Student: The target is conserved virulence factor C from Bacillota, or possibly one domain of it: MKVQIRRMAVSLLAMIEKEKTLNYLKDALQDKSVTVRRTAGDAYSDLGFKSGLKDIYPLLNDKSPIVRWRAAMFIYEVGDESSLPYLYKYREDSSYECKLQKELAISRIEDGEEALGSVWKQMEMRDKS

The starting minibinder is: MSKALRETIEILEDNLNALRVAQSQQGYYHRKAAEDPSYTVSSFLEDLIRAAEDRRSDVFPGFDDDEIDGTLKALKKLYKLIKEAE

Predicted complex (target, then binder):
């Protein structure tokens, strides 16, 4: 119950689709519950703001593979060359899915491919945000 | 913990039905937000508050008046918080 309440508070605040919302959510990335941490990670991906990268990098080393996967996914979506040192530092992962997602993020950035988050931002801007 | 997150948690601890109703109506929020760029989270909460005042059974299936009234109070607290936060 208490975990579910914290998770849902994160989800409600994440509906405020503004960059400042990250300030409300960043402590949830450090929550004791895996469920709350992954919900906060999902919120970062849904919001898609590049400024959230600094909050996400430590989660590449989270004890839960679910959280590590979400961190790698966010970096895949909005990361850039500045993300590579963090991806390299935590490149090894005992979870195959996390390893793969980290490698996908590295590959996209190293190959110079445009971040997926720019597509989401373009759609958001077209809707007259 | 940020003030906004802490206060949201406290409101939801007091009334889980506000959480359930907001969650059940997320599809409506997304449709409205897609159609109207000026439609915000506070607009969504206003719609839920209005539905609670009107006792709309499609929004509050199986709720008695006490449950709707409790949910209405929680929704008003969330509205104030979200309006200030957004």
């Amino acid at each position: 119950m208490k975990v579910q309440i914290r998770r849902m508070a994160v989800s409600l605040l994440a509906m405020i689709e503004k960059e400042k919302t990250l300030n409300y959510l960043k402590d949830a990335l450090q929550d004791k519950s895996v469920t709350v941490r992954r919900t906060a990670g999902d919120a970062y991906s849904d919001l898609g703001f590049k400024s959230g990268l600094k909050d996400i990098y430590p989660l590449l080393n989270d004890k839960s593979p679910i959280v590590r996967w979400r961190a790698a996914m966010f970096i895949y979506e909005v990361g850039d060359e500045s993300s590579l040192p963090y991806l390299y530092k935590y490149r090894e992962d005992s979870s195959y899915e996390c390893k793969l997602q980290k490698e996908l993020a590295i590959s996209r950035i190293e190959d110079g491919e445009e971040a997926l988050g720019s597509v989401w931002k373009q759609m958001e801007m077209r809707d007259k945000s | 913990m940020s003030k906004a997150l802490r206060e949201t948690i406290e409101i939801l601890e007091d009334n889980l039905n506000a959480l359930r109703v907001a969650q059940s109506q997320q599809g409506y929020y997304h449709r409205k937000a897609a159609e109207d760029p000026s439609y915000t989270v506070s607009s969504f909460l206003e719609d839920l508050i209005r539905a609670a005042e009107d006792r709309r059974s499609d929004v509050f299936p199986g709720f008695d008046d006490d449950e709707i009234d409790g949910t209405l109070k929680a929704l008003k607290k969330l509205y104030k918080l979200i309006k200030e936060a957004e």

Every structure and binding outcome here comes from computation, not from experimental measurement.

The first round is I9M, where the binder's I9 rests against target R6. What's the likely effect?

Tutor: Likely no real change. M9 also lies against R6, so either hydrophobic side chain seems to serve. The starting design remains the template.

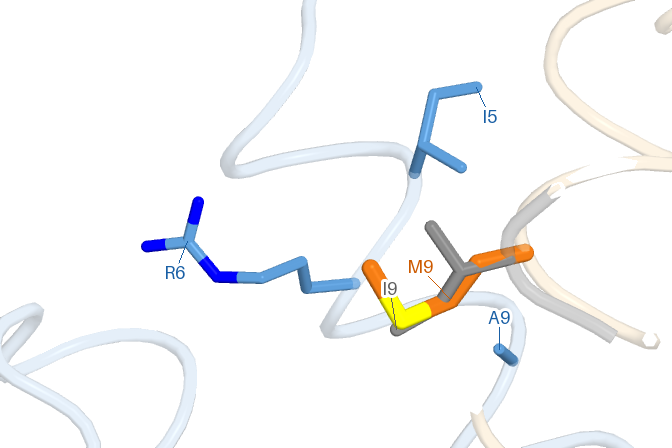
I9M near target I5, R6 and A9, with the old side chain gray, the new one orange and the target blue. In every panel, a dashed line is a polar contact in that particular model; a bond that most other predictions lack is treated as absent in the text.

Student: Binder Q23 touches target M8. What's the verdict on Q23M?

Tutor: Neutral, with predicted binding about the same. Methionine keeps that contact and adds none, so Q23 stays.

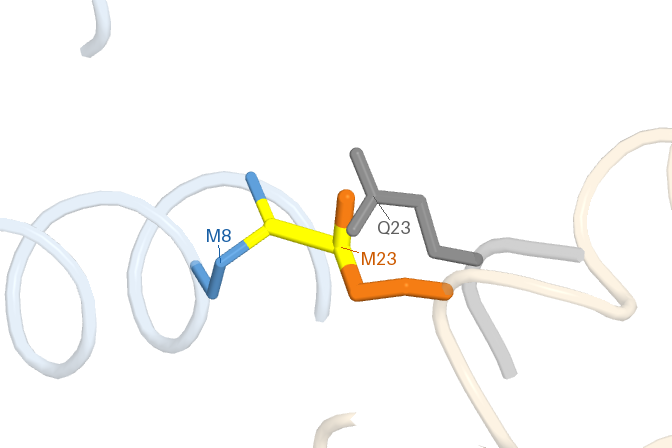
Q23M beside target M8.

Student: F63 sits in a binder loop, with no lasting target contact. Is F63K a gain or a loss?

Tutor: Seemingly a gain in modelled binding, and it joins the template. K63 doesn't engage the target either, so the contacts offer no explanation.

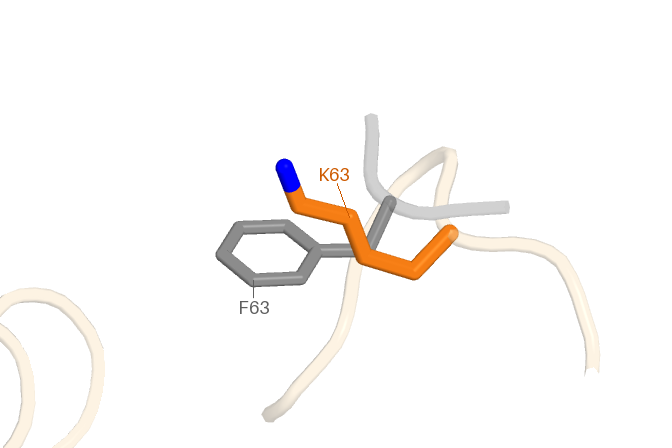
F63K, with no target residue close enough to show.

Student: Q23M comes up again, now with K63 present and Q23 still against target M8. What's the likely effect?

Tutor: Likely a loss this time, so Q23 stays. M23 still touches M8, leaving the difference unexplained, but methionine helps in neither background.

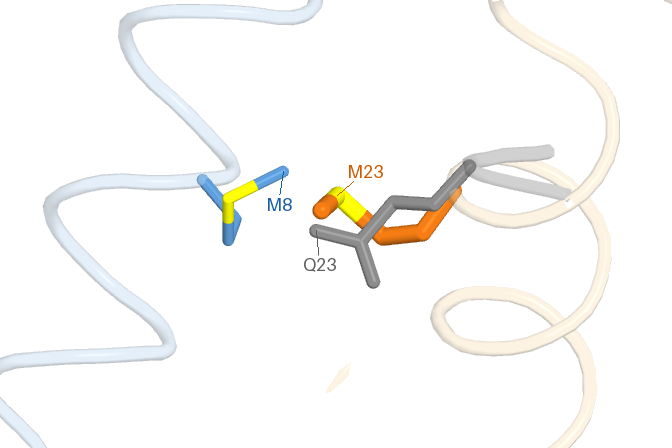
Q23M next to target M8.

Student: L12, in the binder's first helix, packs against target A9. What's the verdict on L12N?

Tutor: Very unfavourable for predicted binding, and we keep L12. The variant has no reliable placement on the target. Asparagine probably puts a polar amide where it lacks hydrogen-bond partners.

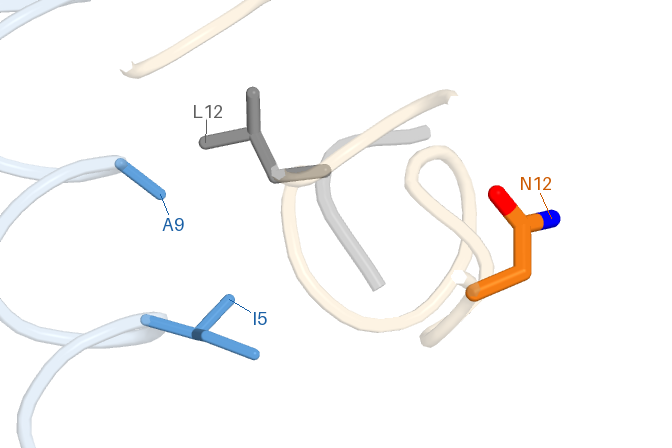
L12N overlaid on the template's pose, near target I5 and A9.

Student: The binder's last residue, E86, touches target I16, and its backbone hydrogen-bonds to target K20. Does E86Y gain or lose?

Tutor: It loses heavily in the prediction, so E86 stays. No convincing bound arrangement emerges; perhaps the ring is too bulky for this spot.

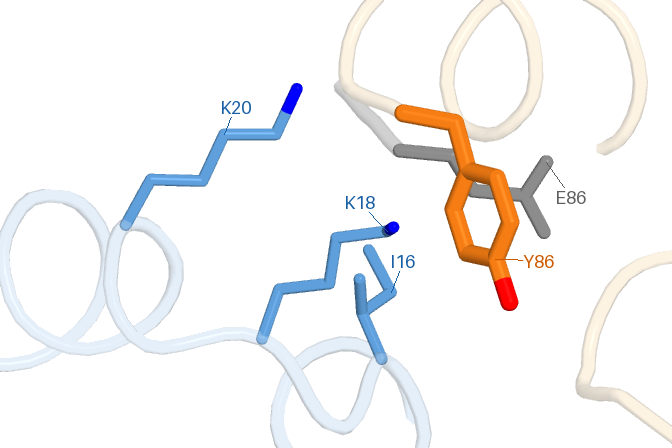
E86Y near target I16, K18 and K20.

Student: Next are A4P and H30Y together. Binder A4 meets target L13 and Y24, while H30 has no consistent contact. What's the likely effect?

Tutor: Likely a gain, and both enter the template. P4 keeps both neighbours, and Y30 makes no lasting contact. Proline often suits the beginning of a helix and may steady this one, but either mutation could be responsible.

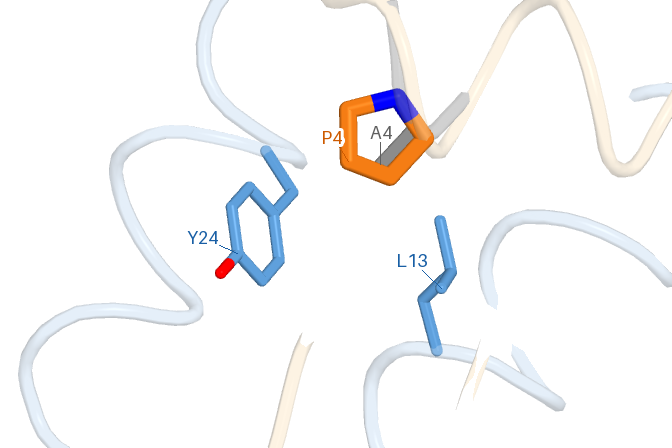
A4P against target L13 and Y24.

Student: What's the verdict on L12I with A85M? Binder L12 touches target A9. A85, in the fourth helix, lies against target Y24 and makes backbone hydrogen bonds to it and K20.

Tutor: Unfavourable, with weaker predicted binding, so neither is kept. I12 adds target I5, M85 adds L13 and I16, and binder Q26 reaches target M15. However, binder P4, L16 and Q23 lose target L13, M1 and M8, respectively. The new packing may displace the old.

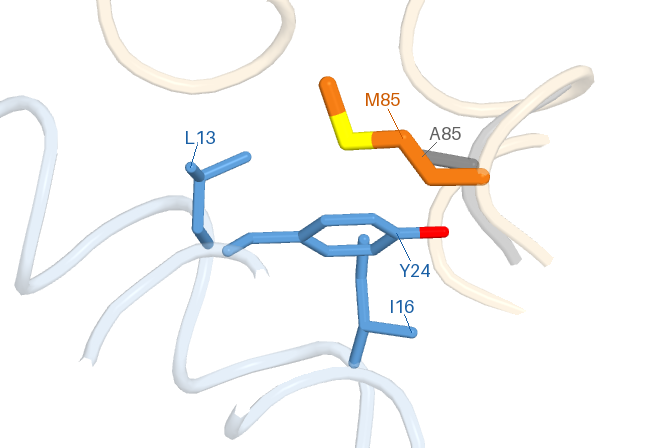
A85M among target L13, I16 and Y24.

Student: Binder T8 sits against target A9, and binder L16 against target M1 and I5. Is T8L with L16F a gain or a loss?

Tutor: Seemingly a large loss, and the template stands. The model cannot settle on a binding position. Both side chains grow, so crowding is plausible, though neither can be singled out.

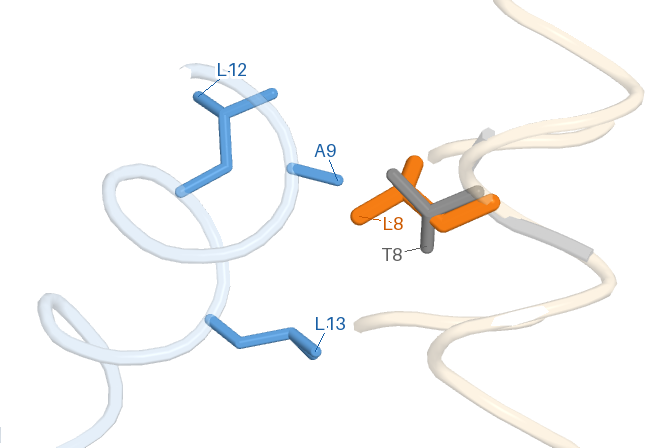
T8L near target A9, L12 and L13.

Student: Now Q26E with E86A. Binder Q26 only grazes target M8, while E86 has its I16 contact and backbone bond to K20. What's the likely effect?

Tutor: Likely a gain in predicted binding, and both carry forward. E26 forms a salt bridge with target R7, hydrogen-bonds to S11 and packs against M8. A86 gives up I16 but keeps the K20 bond. Binder I9 and A22 also pick up target I5 and M8, respectively, and binder Y29 hydrogen-bonds to target E17. Pairing a negative charge with R7 is an attractive explanation, but Q26E is never tried alone.

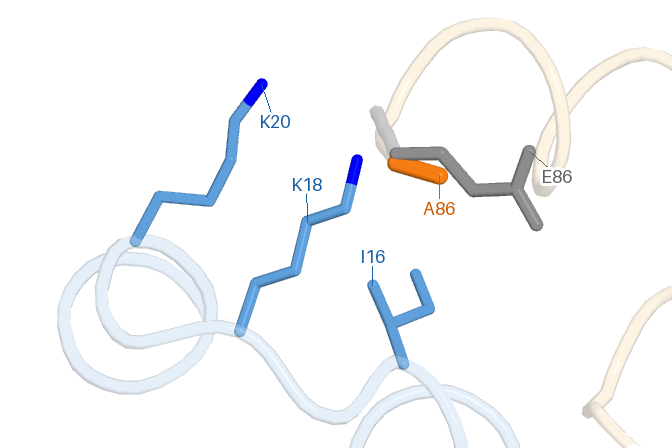
E86A near target I16, K18 and K20.

Student: D66, in the binder's fourth helix, makes no regular target contact. What's the verdict on D66E?

Tutor: Favourable: predicted binding improves, and the template takes it. E66 makes no regular contact either. Glutamate generally suits helices better than aspartate, so the benefit might lie within the binder.

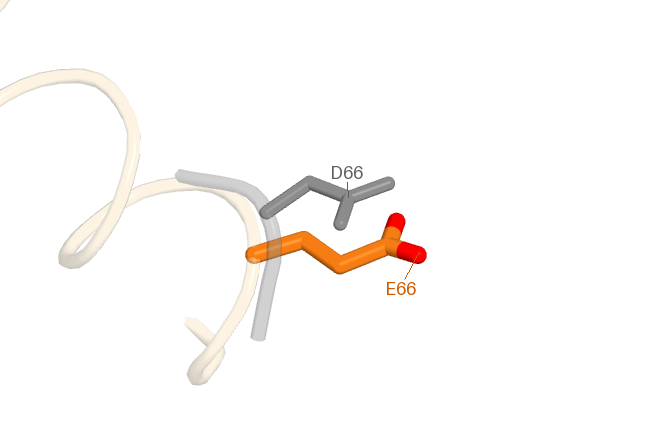
D66E, with no target residue near enough to draw.

Student: Binder L5 nestles against target A9, V10 and L13. Binder Y29 touches target M15 and hydrogen-bonds to E17. Do L5Y and Y29E together gain or lose?

Tutor: The prediction is a severe loss, so both are dropped. The complex has no dependable pose. Tyrosine may overfill leucine's hydrophobic niche, or glutamate may be repelled by E17.

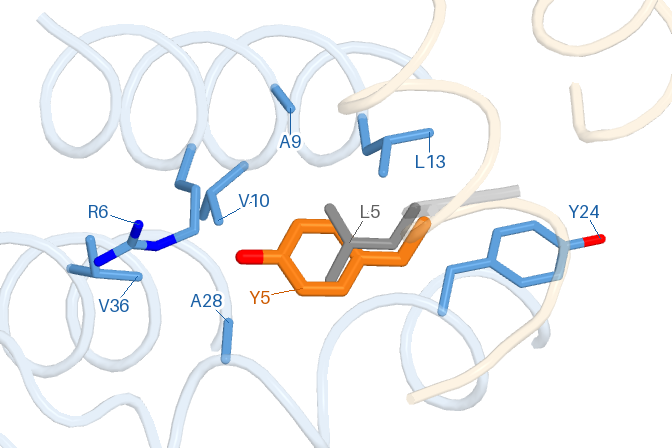
L5Y with nearby target residues including A9, V10, L13 and Y24.

Student: What's the likely effect of A85I with A86G? Both binder alanines bond to target K20 through their backbones, and A85 also bonds to and rests on target Y24.

Tutor: Likely a loss, leaving both alanines in place. Those contacts survive, while I85 adds target I16 and G86 adds a backbone bond to target K18, so the contacts don't explain it. Larger residues at 85 have now appeared in both this losing pair and an earlier one.

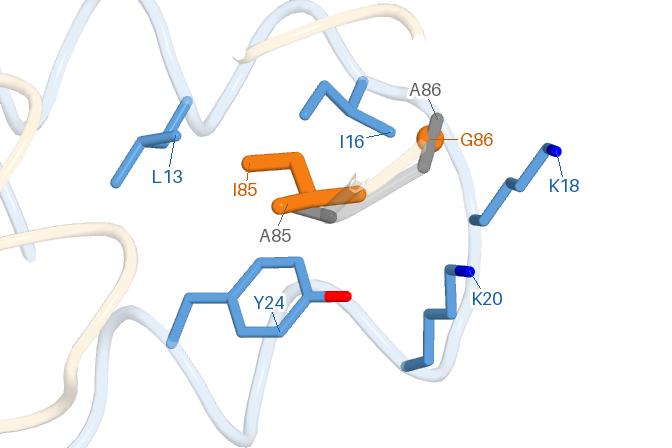
A85I and A86G near target L13, I16, K18, K20 and Y24.

Student: Binder A22 touches target M8, and binder Y30 just brushes target M15. What's the verdict on A22L with Y30K?

Tutor: Neutral in the prediction, so the template is unchanged. L22 adds target L12, which binder L78 now touches too. Meanwhile the binder's own L12 loses target A9, and K30 makes no firm contact. The gains and losses may cancel.

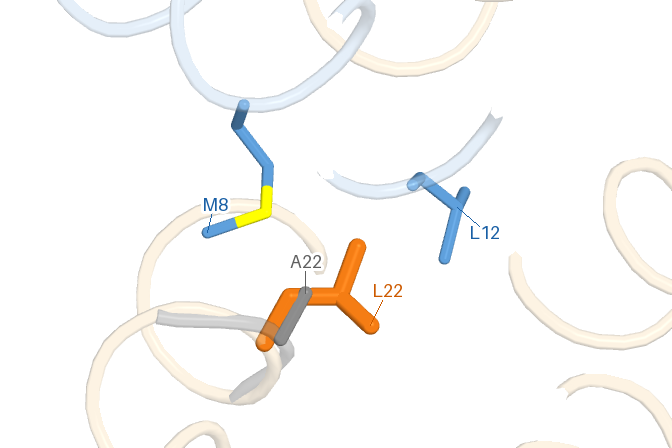
A22L beside target M8 and L12.

Student: Binder L19 packs against target I5 and M8, and A86 has its backbone bond to target K20. Is L19I with A86M a gain or a loss?

Tutor: Seemingly a large loss in modelled binding; neither stays. I19 keeps its partners and M86 adds target I16 and K18, but binder E26 loses R7, M8 and S11. That suggests E26's contacts matter, though either mutation could have disturbed them.

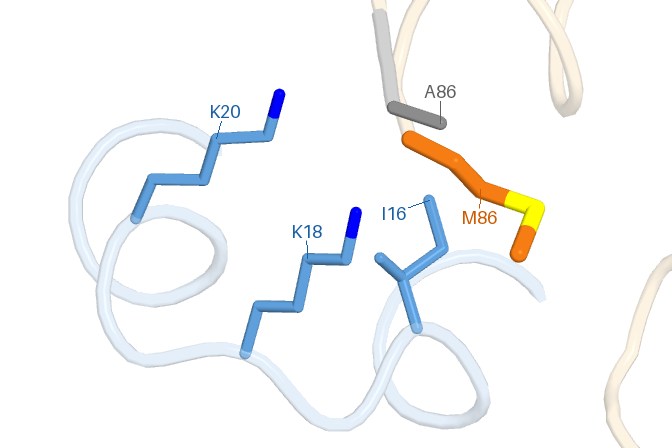
A86M near target I16, K18 and K20.

Student: L78, in the binder's fourth helix, hardly reaches target L12. What's the likely effect of L78F?

Tutor: Likely a steep loss, so L78 remains. No trustworthy complex is predicted. The ring may crowd the interface or upset the packing between the binder's helices.

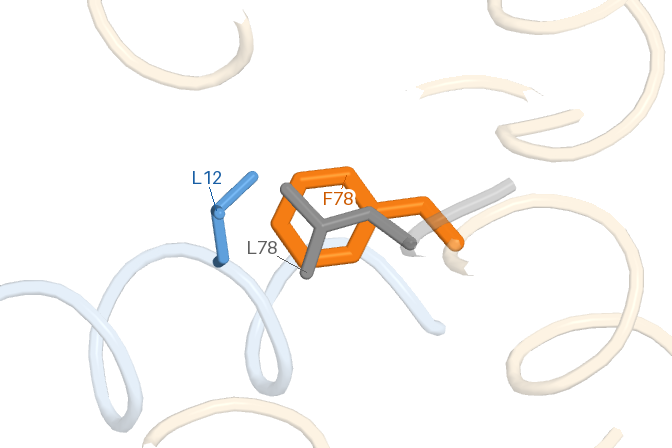
L78F near target L12.

Student: What's the verdict on L16F with Y29A? Binder L16 now touches target M1, and Y29 meets target M15 and E17.

Tutor: Strongly unfavourable for predicted binding, and both are discarded. F16 loses its hold on the target, and A29 keeps M15 but lacks the hydroxyl to bond with E17. Binder L5 also loses target V10, and binder V41 loses target I16. Either mutation could be the cause, as each echoes an earlier losing pair.

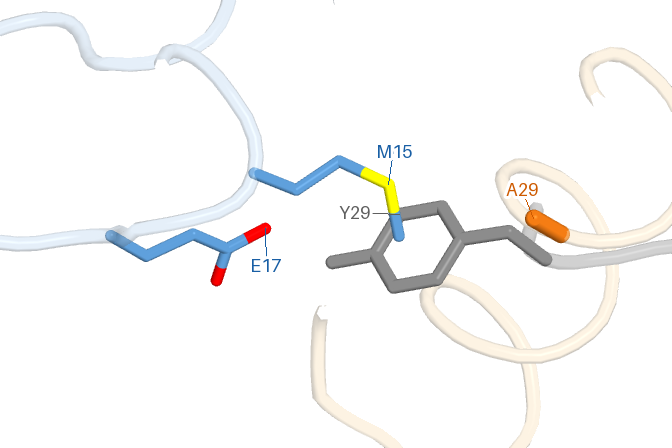
Y29A near target M15 and E17.

Student: And L16P alone, replacing that same leucine against target M1: gain or loss?

Tutor: Seemingly neither; the prediction is a wash, and L16 stays. P16 loses M1 and binder L5 loses V10, so those contacts look dispensable. Their loss alone probably doesn't explain the previous round.

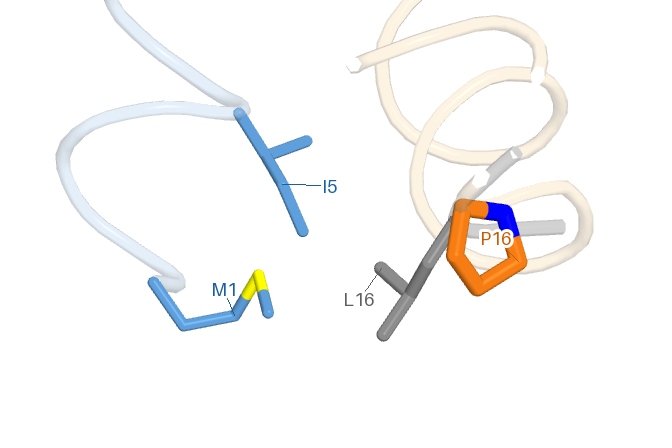
L16P near target M1 and I5.

Student: Which design comes out best overall?

Tutor: The template carrying A4P, Q26E, H30Y, F63K, D66E and E86A. It has a confidently modelled interface and is predicted to bind far better than the start.

Its sequence is: MSKPLRETIEILEDNLNALRVAQSQEGYYYRKAAEDPSYTVSSFLEDLIRAAEDRRSDVFPGKDDEEIDGTLKALKKLYKLIKEAA

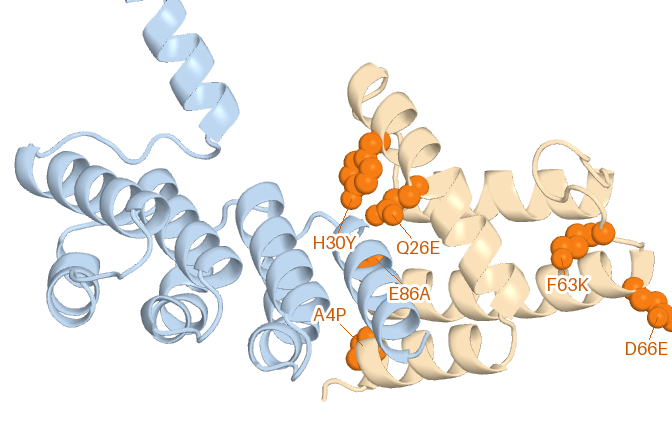
The final complex, with the target pale blue, the binder pale orange and the mutated side chains as orange spheres.

Student: So what does this target want from a binder?

Tutor: The predictions favor close hydrophobic packing along the target's helical surface from I5 to M15, extending to I16 and Y24. Binder P4, L5, I9, L12 and L19 cover one stretch, with L12 the clearest case for staying nonpolar. Y29, V41, F44 and I82 cover target M15 and I16, although the last three are never varied.

Around that patch, they favor glutamate at binder 26 for target R7 and S11, tyrosine at 29 for target E17, and glutamine over methionine at 23. Alanines at 85 and 86 fare best, with their backbones bonding to target K20 and, from 85, Y24. The support for these choices at 26, 29, 85 and 86 comes only from paired mutations. Away from the interface, K63 and E66 each help predicted binding.

Avoid asparagine at 12 and aromatic rings at 78 or 86, and be wary of extra bulk at 5, 8, 16 and 85. In these models, new contacts are no guarantee of a gain, especially when existing ones are lost.